# Redesigning a nanobody against YfcL, side chain by side chain

The target is the YfcL protein from Vibrionaceae: MIQEYEEKILDLIDAMVETASDDELFASGYLRGHISLAAADCEQEGMDEVATLKARVDESLKSNANELNPSDQVLVRNFWASLQEQAG

The starting binder is a 120-residue nanobody: DVQLVESGGGLVQPGGSLRLSCAASGDVSNILFSGWYRQAPGKQRELVATIASAGRTAYADSVKGRFTISRDNAKNTVYLQMNSLRPEDTAVYYCNALIETTSGTIEDYWGQGTLVTVSS

Backbone model:
């Protein structure tokens, strides 16, 4: 479940890379890193639900917002919403 | 195949400096995004610093002003300059990279880690 979802996200990133702006490349890589951290936490706790992963990623981005300036925070949040809409 | 190899870890006194290197070798066409993560004993792995292909960076709040991430595209290498080190920076440091391979696919790789110990 979670591993399959991570693969869908990477496939979506792969599909966009040739036409992506610098903002989109940054957002995709930054977001994928936080997804990877959240997925590892879910795995360690024995959780495999995509809904749980999504909640953990939302929490991670909120808790670590200071990693980014405000405009980059918006960029990453919007990109995350877009990926969820495309991946299901 | 792609391999990430970290180096530069070691034992250092508080206030000291270290420079970590992450060299990507093999079927690498481009490093699209890369970063350093760390894991202290008994803790979860956390983001330290990241850098995109165009040079945009992000840093954990705990390392801002002390650590600098940079890249050398000619060498396919990403660096972490760590200054003003503190005991709480003690961890295994892992390199991660989102790689465009020579076959044109985008893949994610992790290094094996390099230990940094900050101790008086």
């Amino acid at each position: 479940m979670i591993q399959e979802y991570e693969e869908k996200i990477l496939d979506l990133i792969d599909a966009m890379v040739e036409t992506a702006s610098d903002d989109e490349l940054f957002a995709s890589g930054y977001l994928r890193g936080h997804i990877s951290l959240a997925a590892a936490d879910c795995e360690q706790e024995g959780m495999d639900e995509v809904a749980t992963l999504k909640a953990r990623v939302d929490e991670s981005l909120k808790s670590n917002a200071n990693e980014l300036n405000p405009s980059d925070q918006v960029l990453v949040r919007n990109f995350w919403a877009s990926l969820q809409e495309q991946a299901g | 195949d792609v391999q990430l190899v970290e180096s530069g870890g070691g034992l250092v006194q508080p206030g000291g400096s270290l420079r970590l290197s992450c060299a990507a070798s093999g079927d690498v066409s481009n490093i699209l995004f890369s970063g350093w993560y760390r894991q202290a004993p008994g803790k979860q792995r956390e983001l330290v610093a990241t850098i995109a292909s165009a040079g945009r960076t992000a840093y954990a709040d705990s390392v801002k002003g002390r650590f600098t991430i940079s890249r050398d595209n000619a060498k396919n290498t990403v660096y972490l300059q760590m200054n003003s080190l503190r005991p709480e920076d003690t961890a295994v440091y892992y390199c991660n990279a989102l790689i465009e391979t020579t076959s044109g696919t985008i893949e994610d790789y992790w290094g094996q880690g390099t230990l940094v110990t900050v101790s008086s």

Residues are numbered sequentially along each chain, not by an antibody scheme. The site on YfcL is almost entirely helical. It offers an aromatic patch at F26 and Y30, hydrophobic spots such as V17 and L37, and the basic R32 among many acidic residues. The nanobody meets it with all three binding loops (CDR1 to CDR3) and part of its framework.

All structures and binding outcomes here are computed rather than measured.

## 1. S53L and I106V

Binder S53, in CDR2, grazes target L25, while binder I106, in CDR3, rests against target D14 and V17. Compared with the starting design, S53L with I106V is predicted to enhance affinity, and this variant becomes the running best.

L53 still only grazes the target. V106 keeps both neighbors and adds a backbone hydrogen bond to target D14, although binder D108 packs less against target R32. The smaller valine may let the backbone settle closer, but either change could be responsible.

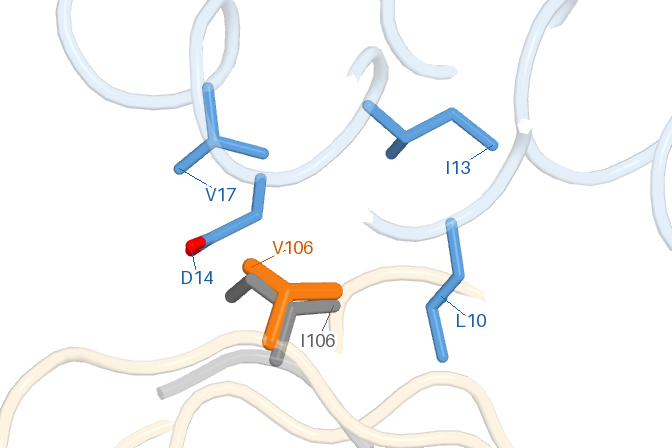
I106V, with the old side chain in gray, the new one in orange, and target L10, I13, D14 and V17 in blue. Only one of the repeated predictions is pictured each time, with dashes for its possible hydrogen bonds; some don't hold up in repeat predictions, and the text doesn't count them.

## 2. A52L and D108Y

Binder A52 sits against target F26, and binder D108 forms a salt bridge with target R32. With A52L and D108Y installed, the nanobody is expected to be a far inferior binder.

No reliable pose emerges, so the new contacts are unknown. Leucine may crowd the aromatic ring, and tyrosine lacks the charge a salt bridge needs.

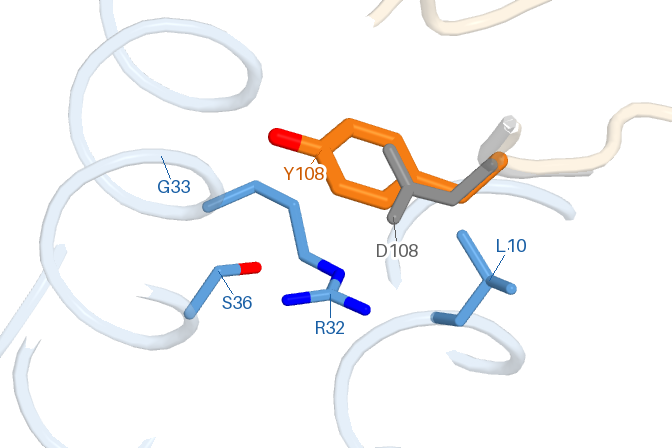
D108Y, laid onto the earlier design's pose, with target L10, R32, G33 and S36.

## 3. R56H and Y59A

In CDR2, R56 lies against target D23 and F26 and forms salt bridges with target D23 and D72. Binder Y59 brushes target N66 and E67. The computed verdict on R56H with Y59A is a severely impaired binder.

H56 still meets target F26 and hydrogen-bonds to D72, while A59 remains a light contact. Both salt bridges disappear, and new contacts elsewhere do not compensate. Short, mostly neutral histidine is probably a poor substitute for arginine in this acidic corner.

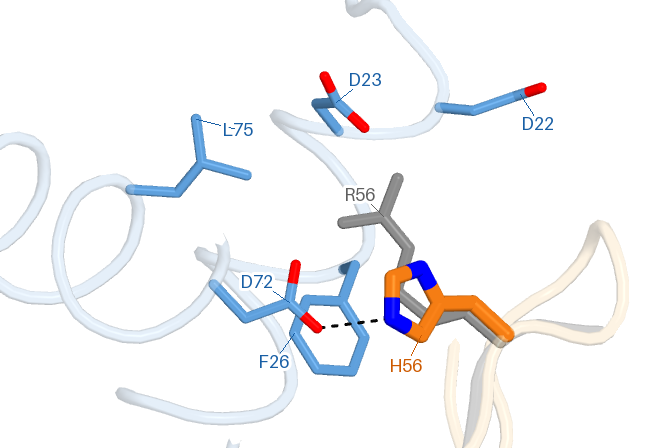
R56H with target D22, D23, F26, D72 and L75.

## 4. L53P and L98R

Binder L53 skims target L25, and L98, in CDR3, lightly touches target L10, I13 and G29. The L53P and L98R variant is predicted to leave the nanobody much less able to bind.

P53 makes no lasting contact, and R98 brings a positive charge close to target R32. The pose shifts, losing packing at target V17, D22 and E67 while gaining some at G33. Charge repulsion is a plausible cause, though proline may also distort CDR2.

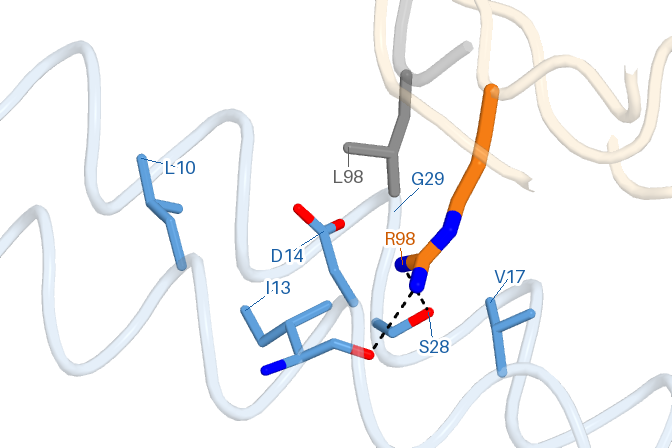
L98R with target L10, I13, D14, V17, S28 and G29.

## 5. F33Y, Y59P and T105P

F33, in CDR1, nestles against target F26, G29 and Y30. Binder Y59 brushes target N66 and E67, and binder T105 grazes target D14. Relative to the running best, F33Y, Y59P and T105P together are modelled as highly detrimental to binding.

The variant cannot be placed on the target with confidence. The added hydroxyl may not fit the aromatic patch, and two prolines could strain the backbone.

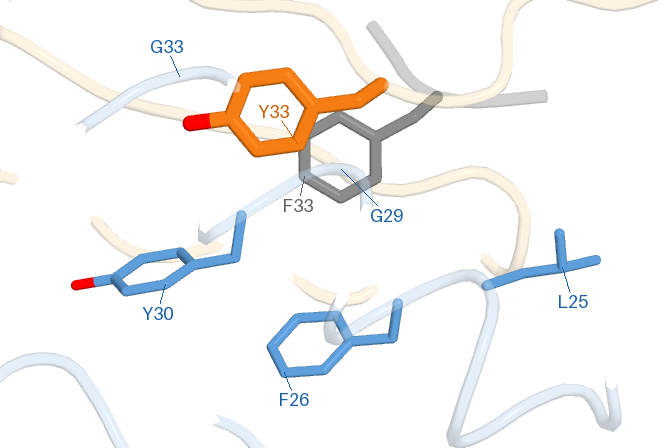
F33Y with target L25, F26, G29, Y30 and G33.

## 6. A54V, Y59I and G104R

Binder A54 rests on target D22. Binder Y59 has only glancing contact with target N66 and E67, as does binder G104 with target D14. Combining A54V, Y59I and G104R is predicted to reduce affinity sharply.

V54 still meets target D22, I59 skims target E67, and R104 reaches target D14 and E18 without forming a salt bridge. Binder R56 loses its packing against target D23. These modest differences do not explain so large a drop.

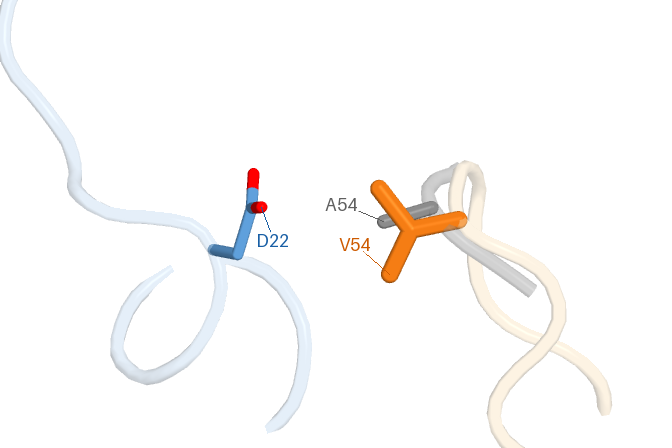
A54V beside target D22.

## 7. A52S and E100R

Binder A52 contacts target F26, while E100, in CDR3, has no stable partner on the target. With A52S and E100R installed, the nanobody is expected to be a roughly equivalent binder, so the running best stands.

S52 keeps the contact with the ring, and R100 forms a salt bridge with target E18. Target D22 gains a bridge to binder R56 but loses packing from binder A54. Exposed salt bridges often give little net benefit because water already satisfies the charges, which may be the case here.

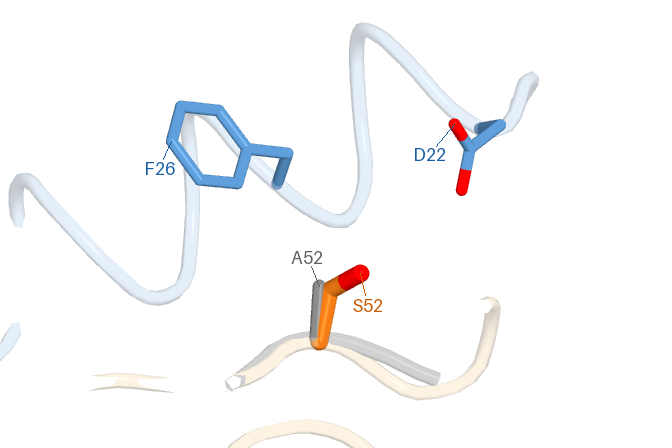
A52S with target D22 and F26.

## 8. Y59D and L98F

Binder Y59 lies at the edge of target N66 and E67, and binder L98 just reaches target L10, I13 and G29. The Y59D and L98F variant is predicted to be less able to bind.

F98 packs more fully against target L10 and I13, while D59 keeps the same faint contacts. The cost may come from putting an acid near target E67, or from accommodating a rigid ring at binder position 98.

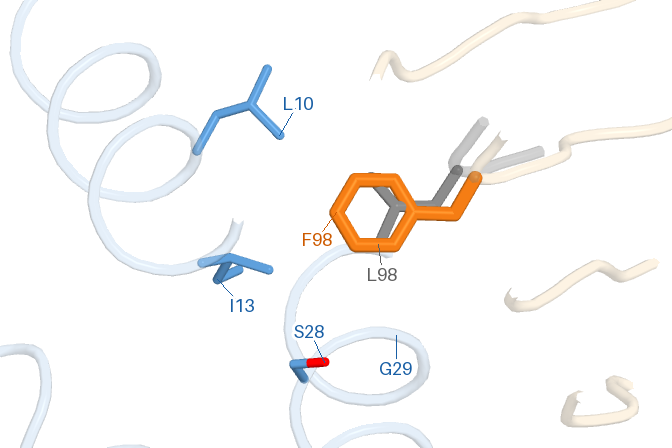
L98F with target L10, I13, S28 and G29.

## 9. A52S, E100K and T102G

Binder A52 leans on target F26, and neither E100 nor T102 in CDR3 touches the target consistently. A52S, E100K and T102G together are computed to be about neutral for binding and are not carried forward.

S52 holds its contact, G102 stays clear, and K100 pairs with target E18. Binder R56 again gains a bridge to target D22. Lysine thus behaves much as arginine did, suggesting that these extra charge pairs add little.

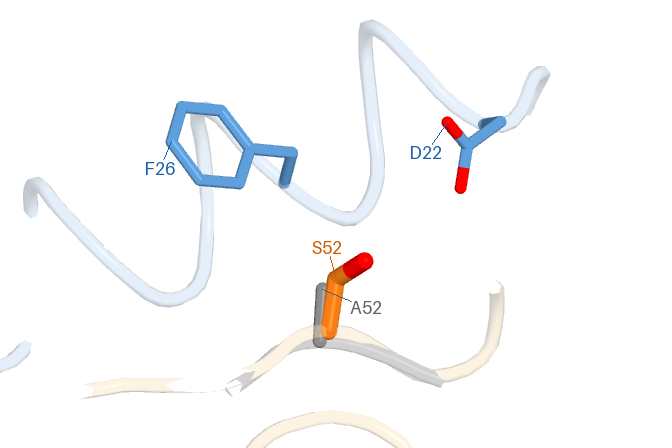
A52S beside target D22 and F26.

## 10. F33W and R56Q

Binder F33 fits against target F26, G29 and Y30. Binder R56 also touches target F26, and bridges to D23 and D72. Compared with the running best, F33W with R56Q is predicted to reduce affinity greatly.

The modelled complex is too uncertain to reveal contacts. Tryptophan may be too bulky for the patch, and neutral glutamine cannot replace arginine's salt bridges.

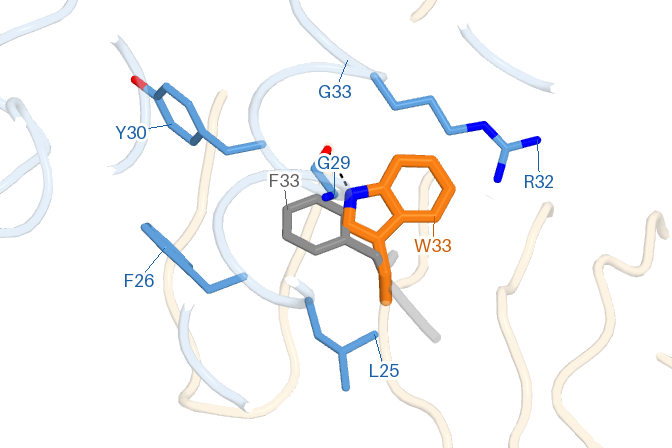
F33W with target L25, F26, G29, Y30, R32 and G33.

## 11. T50A, Y59F and T105V

These three binder residues make marginal contacts: T50 with target Y30, Y59 with target N66 and E67, and T105 with target D14. With T50A, Y59F and T105V installed, the nanobody is expected to be a superior binder, and it becomes the running best.

A50 has no lasting contact and V105 still grazes target D14, but the backbone of F59 now hydrogen-bonds to that of target E67. Binder L47 and D108 regain packing against target Y30 and R32, respectively. Each change removes a hydroxyl, which may help the surfaces settle together, though none can be credited alone.

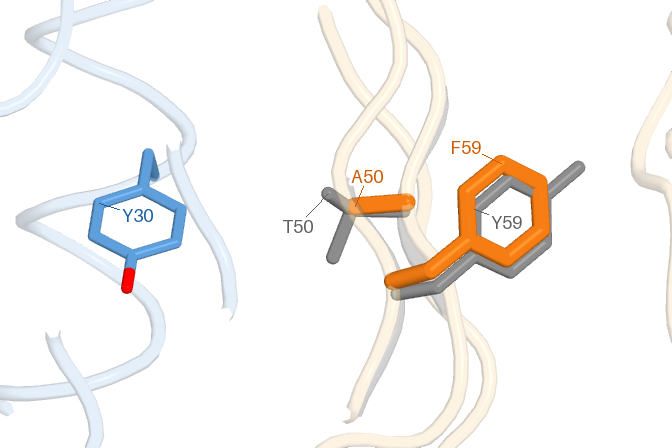
Y59F and T50A with target Y30.

## 12. F59L and L98H

Binder F59 shares a backbone hydrogen bond with target E67, and binder L98 brushes target L10, I13 and G29. For F59L with L98H, the computed verdict is an impaired binder.

L59 keeps the backbone bond. H98 hydrogen-bonds to target D14 and R32 and lies against the latter. However, binder V106 loses its hydrogen bond to target D14, and binder L47 its packing against target E67. The new polar contacts may come at the expense of better ones.

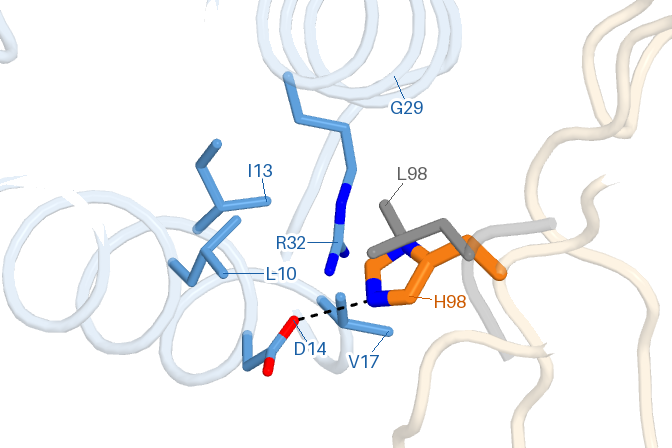
L98H with target L10, I13, D14, V17, G29 and R32.

## 13. F59Y and V106M

Binder F59 bonds to the backbone of target E67, while binder V106 hydrogen-bonds to target D14 and rests against D14 and V17. The F59Y and V106M variant is predicted to be far less able to bind.

Y59 loses the backbone bond. M106 keeps valine's contacts, but binder L32 no longer packs against target V17. The lost bond may matter, and the longer methionine may also crowd its neighbors.

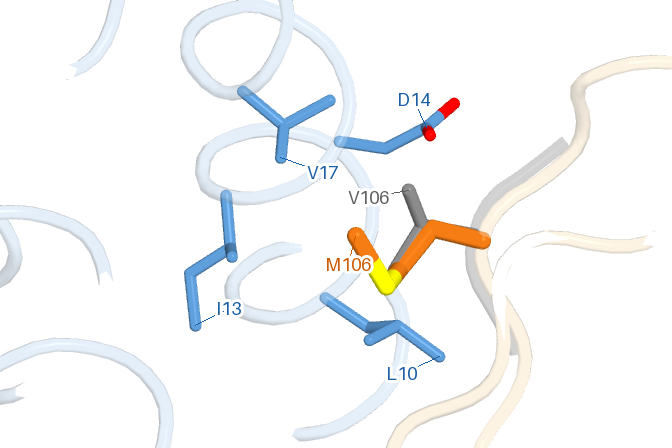
V106M with target L10, I13, D14 and V17.

## 14. L32V, F59T and L98V

In CDR1, L32 contacts target V17. Binder F59 bonds to target E67, and binder L98 skims target L10, I13 and G29. Together, L32V, F59T and L98V are modelled as strongly detrimental to binding.

V32 and T59 preserve their contacts, and V98 now leans on target R32. Binder D108 loses its packing against that arginine, and binder V106 its hydrogen bond to target D14. The shorter, branched side chain at 98 may unsettle CDR3.

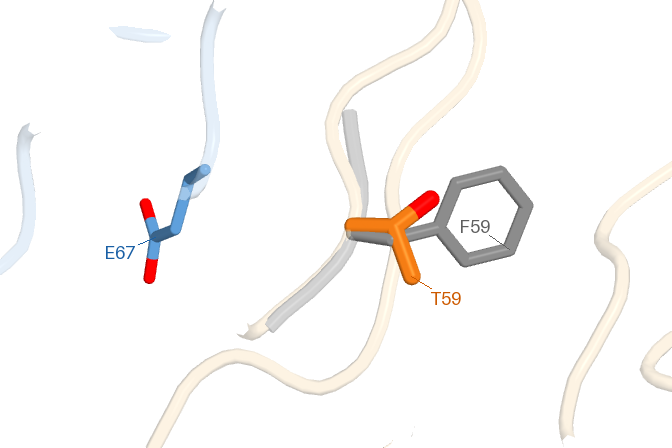
F59T beside target E67.

## 15. E100L and E107R

Neither E100 nor E107, both in CDR3, makes a lasting contact with the target. Compared with the running best, E100L with E107R is predicted to enhance affinity, and both changes are carried forward.

L100 stays off the target, while R107 forms a salt bridge with target D11. That pair may help, as may removing two negative charges near an acidic surface. Net charge alone seems insufficient, since the variants with a positive residue at 100 brought no predicted gain.

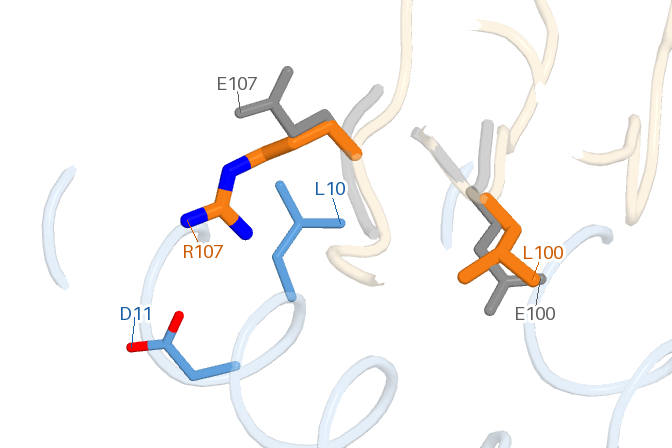
E107R and E100L with target L10 and D11.

## 16. L32Y, F59Y and G104S

Binder L32 now only grazes target V17, binder F59 bonds to target E67, and binder G104 brushes target D14. With L32Y, F59Y and G104S installed, the nanobody is expected to be an inferior binder.

Y32 sits more firmly against target V17, and S104 remains peripheral. Tyrosine at 59 again lacks the backbone bond, a plausible contributor to the decline.

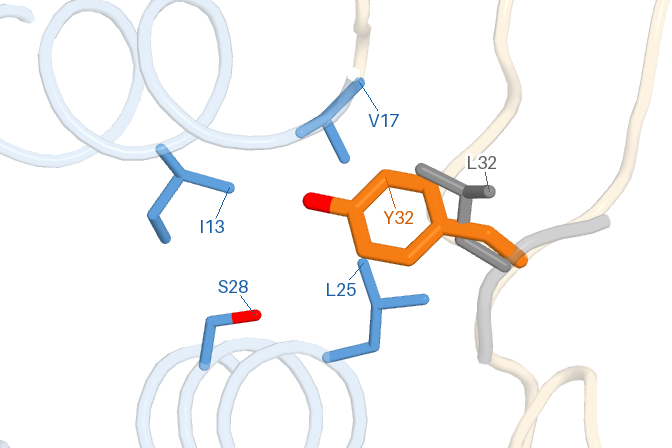
L32Y with target I13, V17, L25 and S28.

## 17. L98H and V105T

Binder L98 lightly meets target L10, I13 and G29, and binder V105 just reaches target D14. The computed verdict on L98H with V105T is a greatly impaired binder.

H98 lies against target R32 and hydrogen-bonds to it, while T105 drifts out of steady contact. Histidine may be poorly suited to a partly hydrophobic spot, but the contacts do not explain the size of the loss.

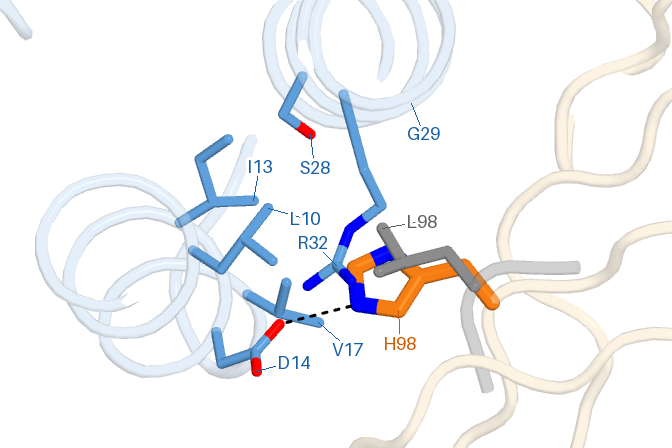
L98H with target L10, I13, D14, V17, S28, G29 and R32.

## The final design

The best design overall is variant 15: DVQLVESGGGLVQPGGSLRLSCAASGDVSNILFSGWYRQAPGKQRELVAAIALAGRTAFADSVKGRFTISRDNAKNTVYLQMNSLRPEDTAVYYCNALILTTSGVVRDYWGQGTLVTVSS

It carries T50A, S53L, Y59F, E100L, T105V, I106V and E107R. Its interface is modelled with confidence, with binder L53 now resting against target L25, and it is predicted to bind far better than the starting nanobody.

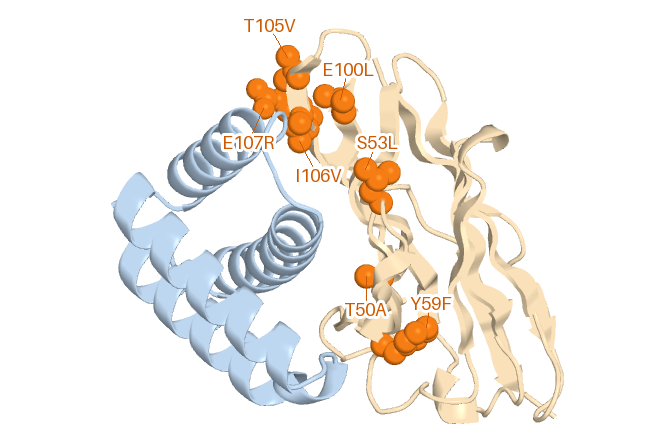
The final complex, with the target in pale blue, the binder in pale orange, and side chains that differ from the start as orange spheres.

## What YfcL wants from a binder

Every variant combines changes, so lessons about single positions are inferences. At the center, the predictions favor binder F33 against target F26, G29 and Y30, with a small residue, alanine or serine, at binder position 52. Around it they favor matched charges: binder R56 with target D23 and D72, binder R107 with target D11, and binder D108 with target R32. Framework residues Y37, Q44, R45, L47, D61 and K64 extend the interface but were never varied.

The predictions also favor a compact valine at binder position 106 and phenylalanine at 59, both making backbone hydrogen bonds, along with leucine at 98 despite its light contacts. They disfavor variants that enlarge binder residues 33 or 52, remove the charge at 56 or 108, introduce loop prolines, or put a positive charge beside target R32. The favored binder keeps its aromatic core and salt bridges intact, with mostly nonpolar adjustments and a well-placed arginine at the edges.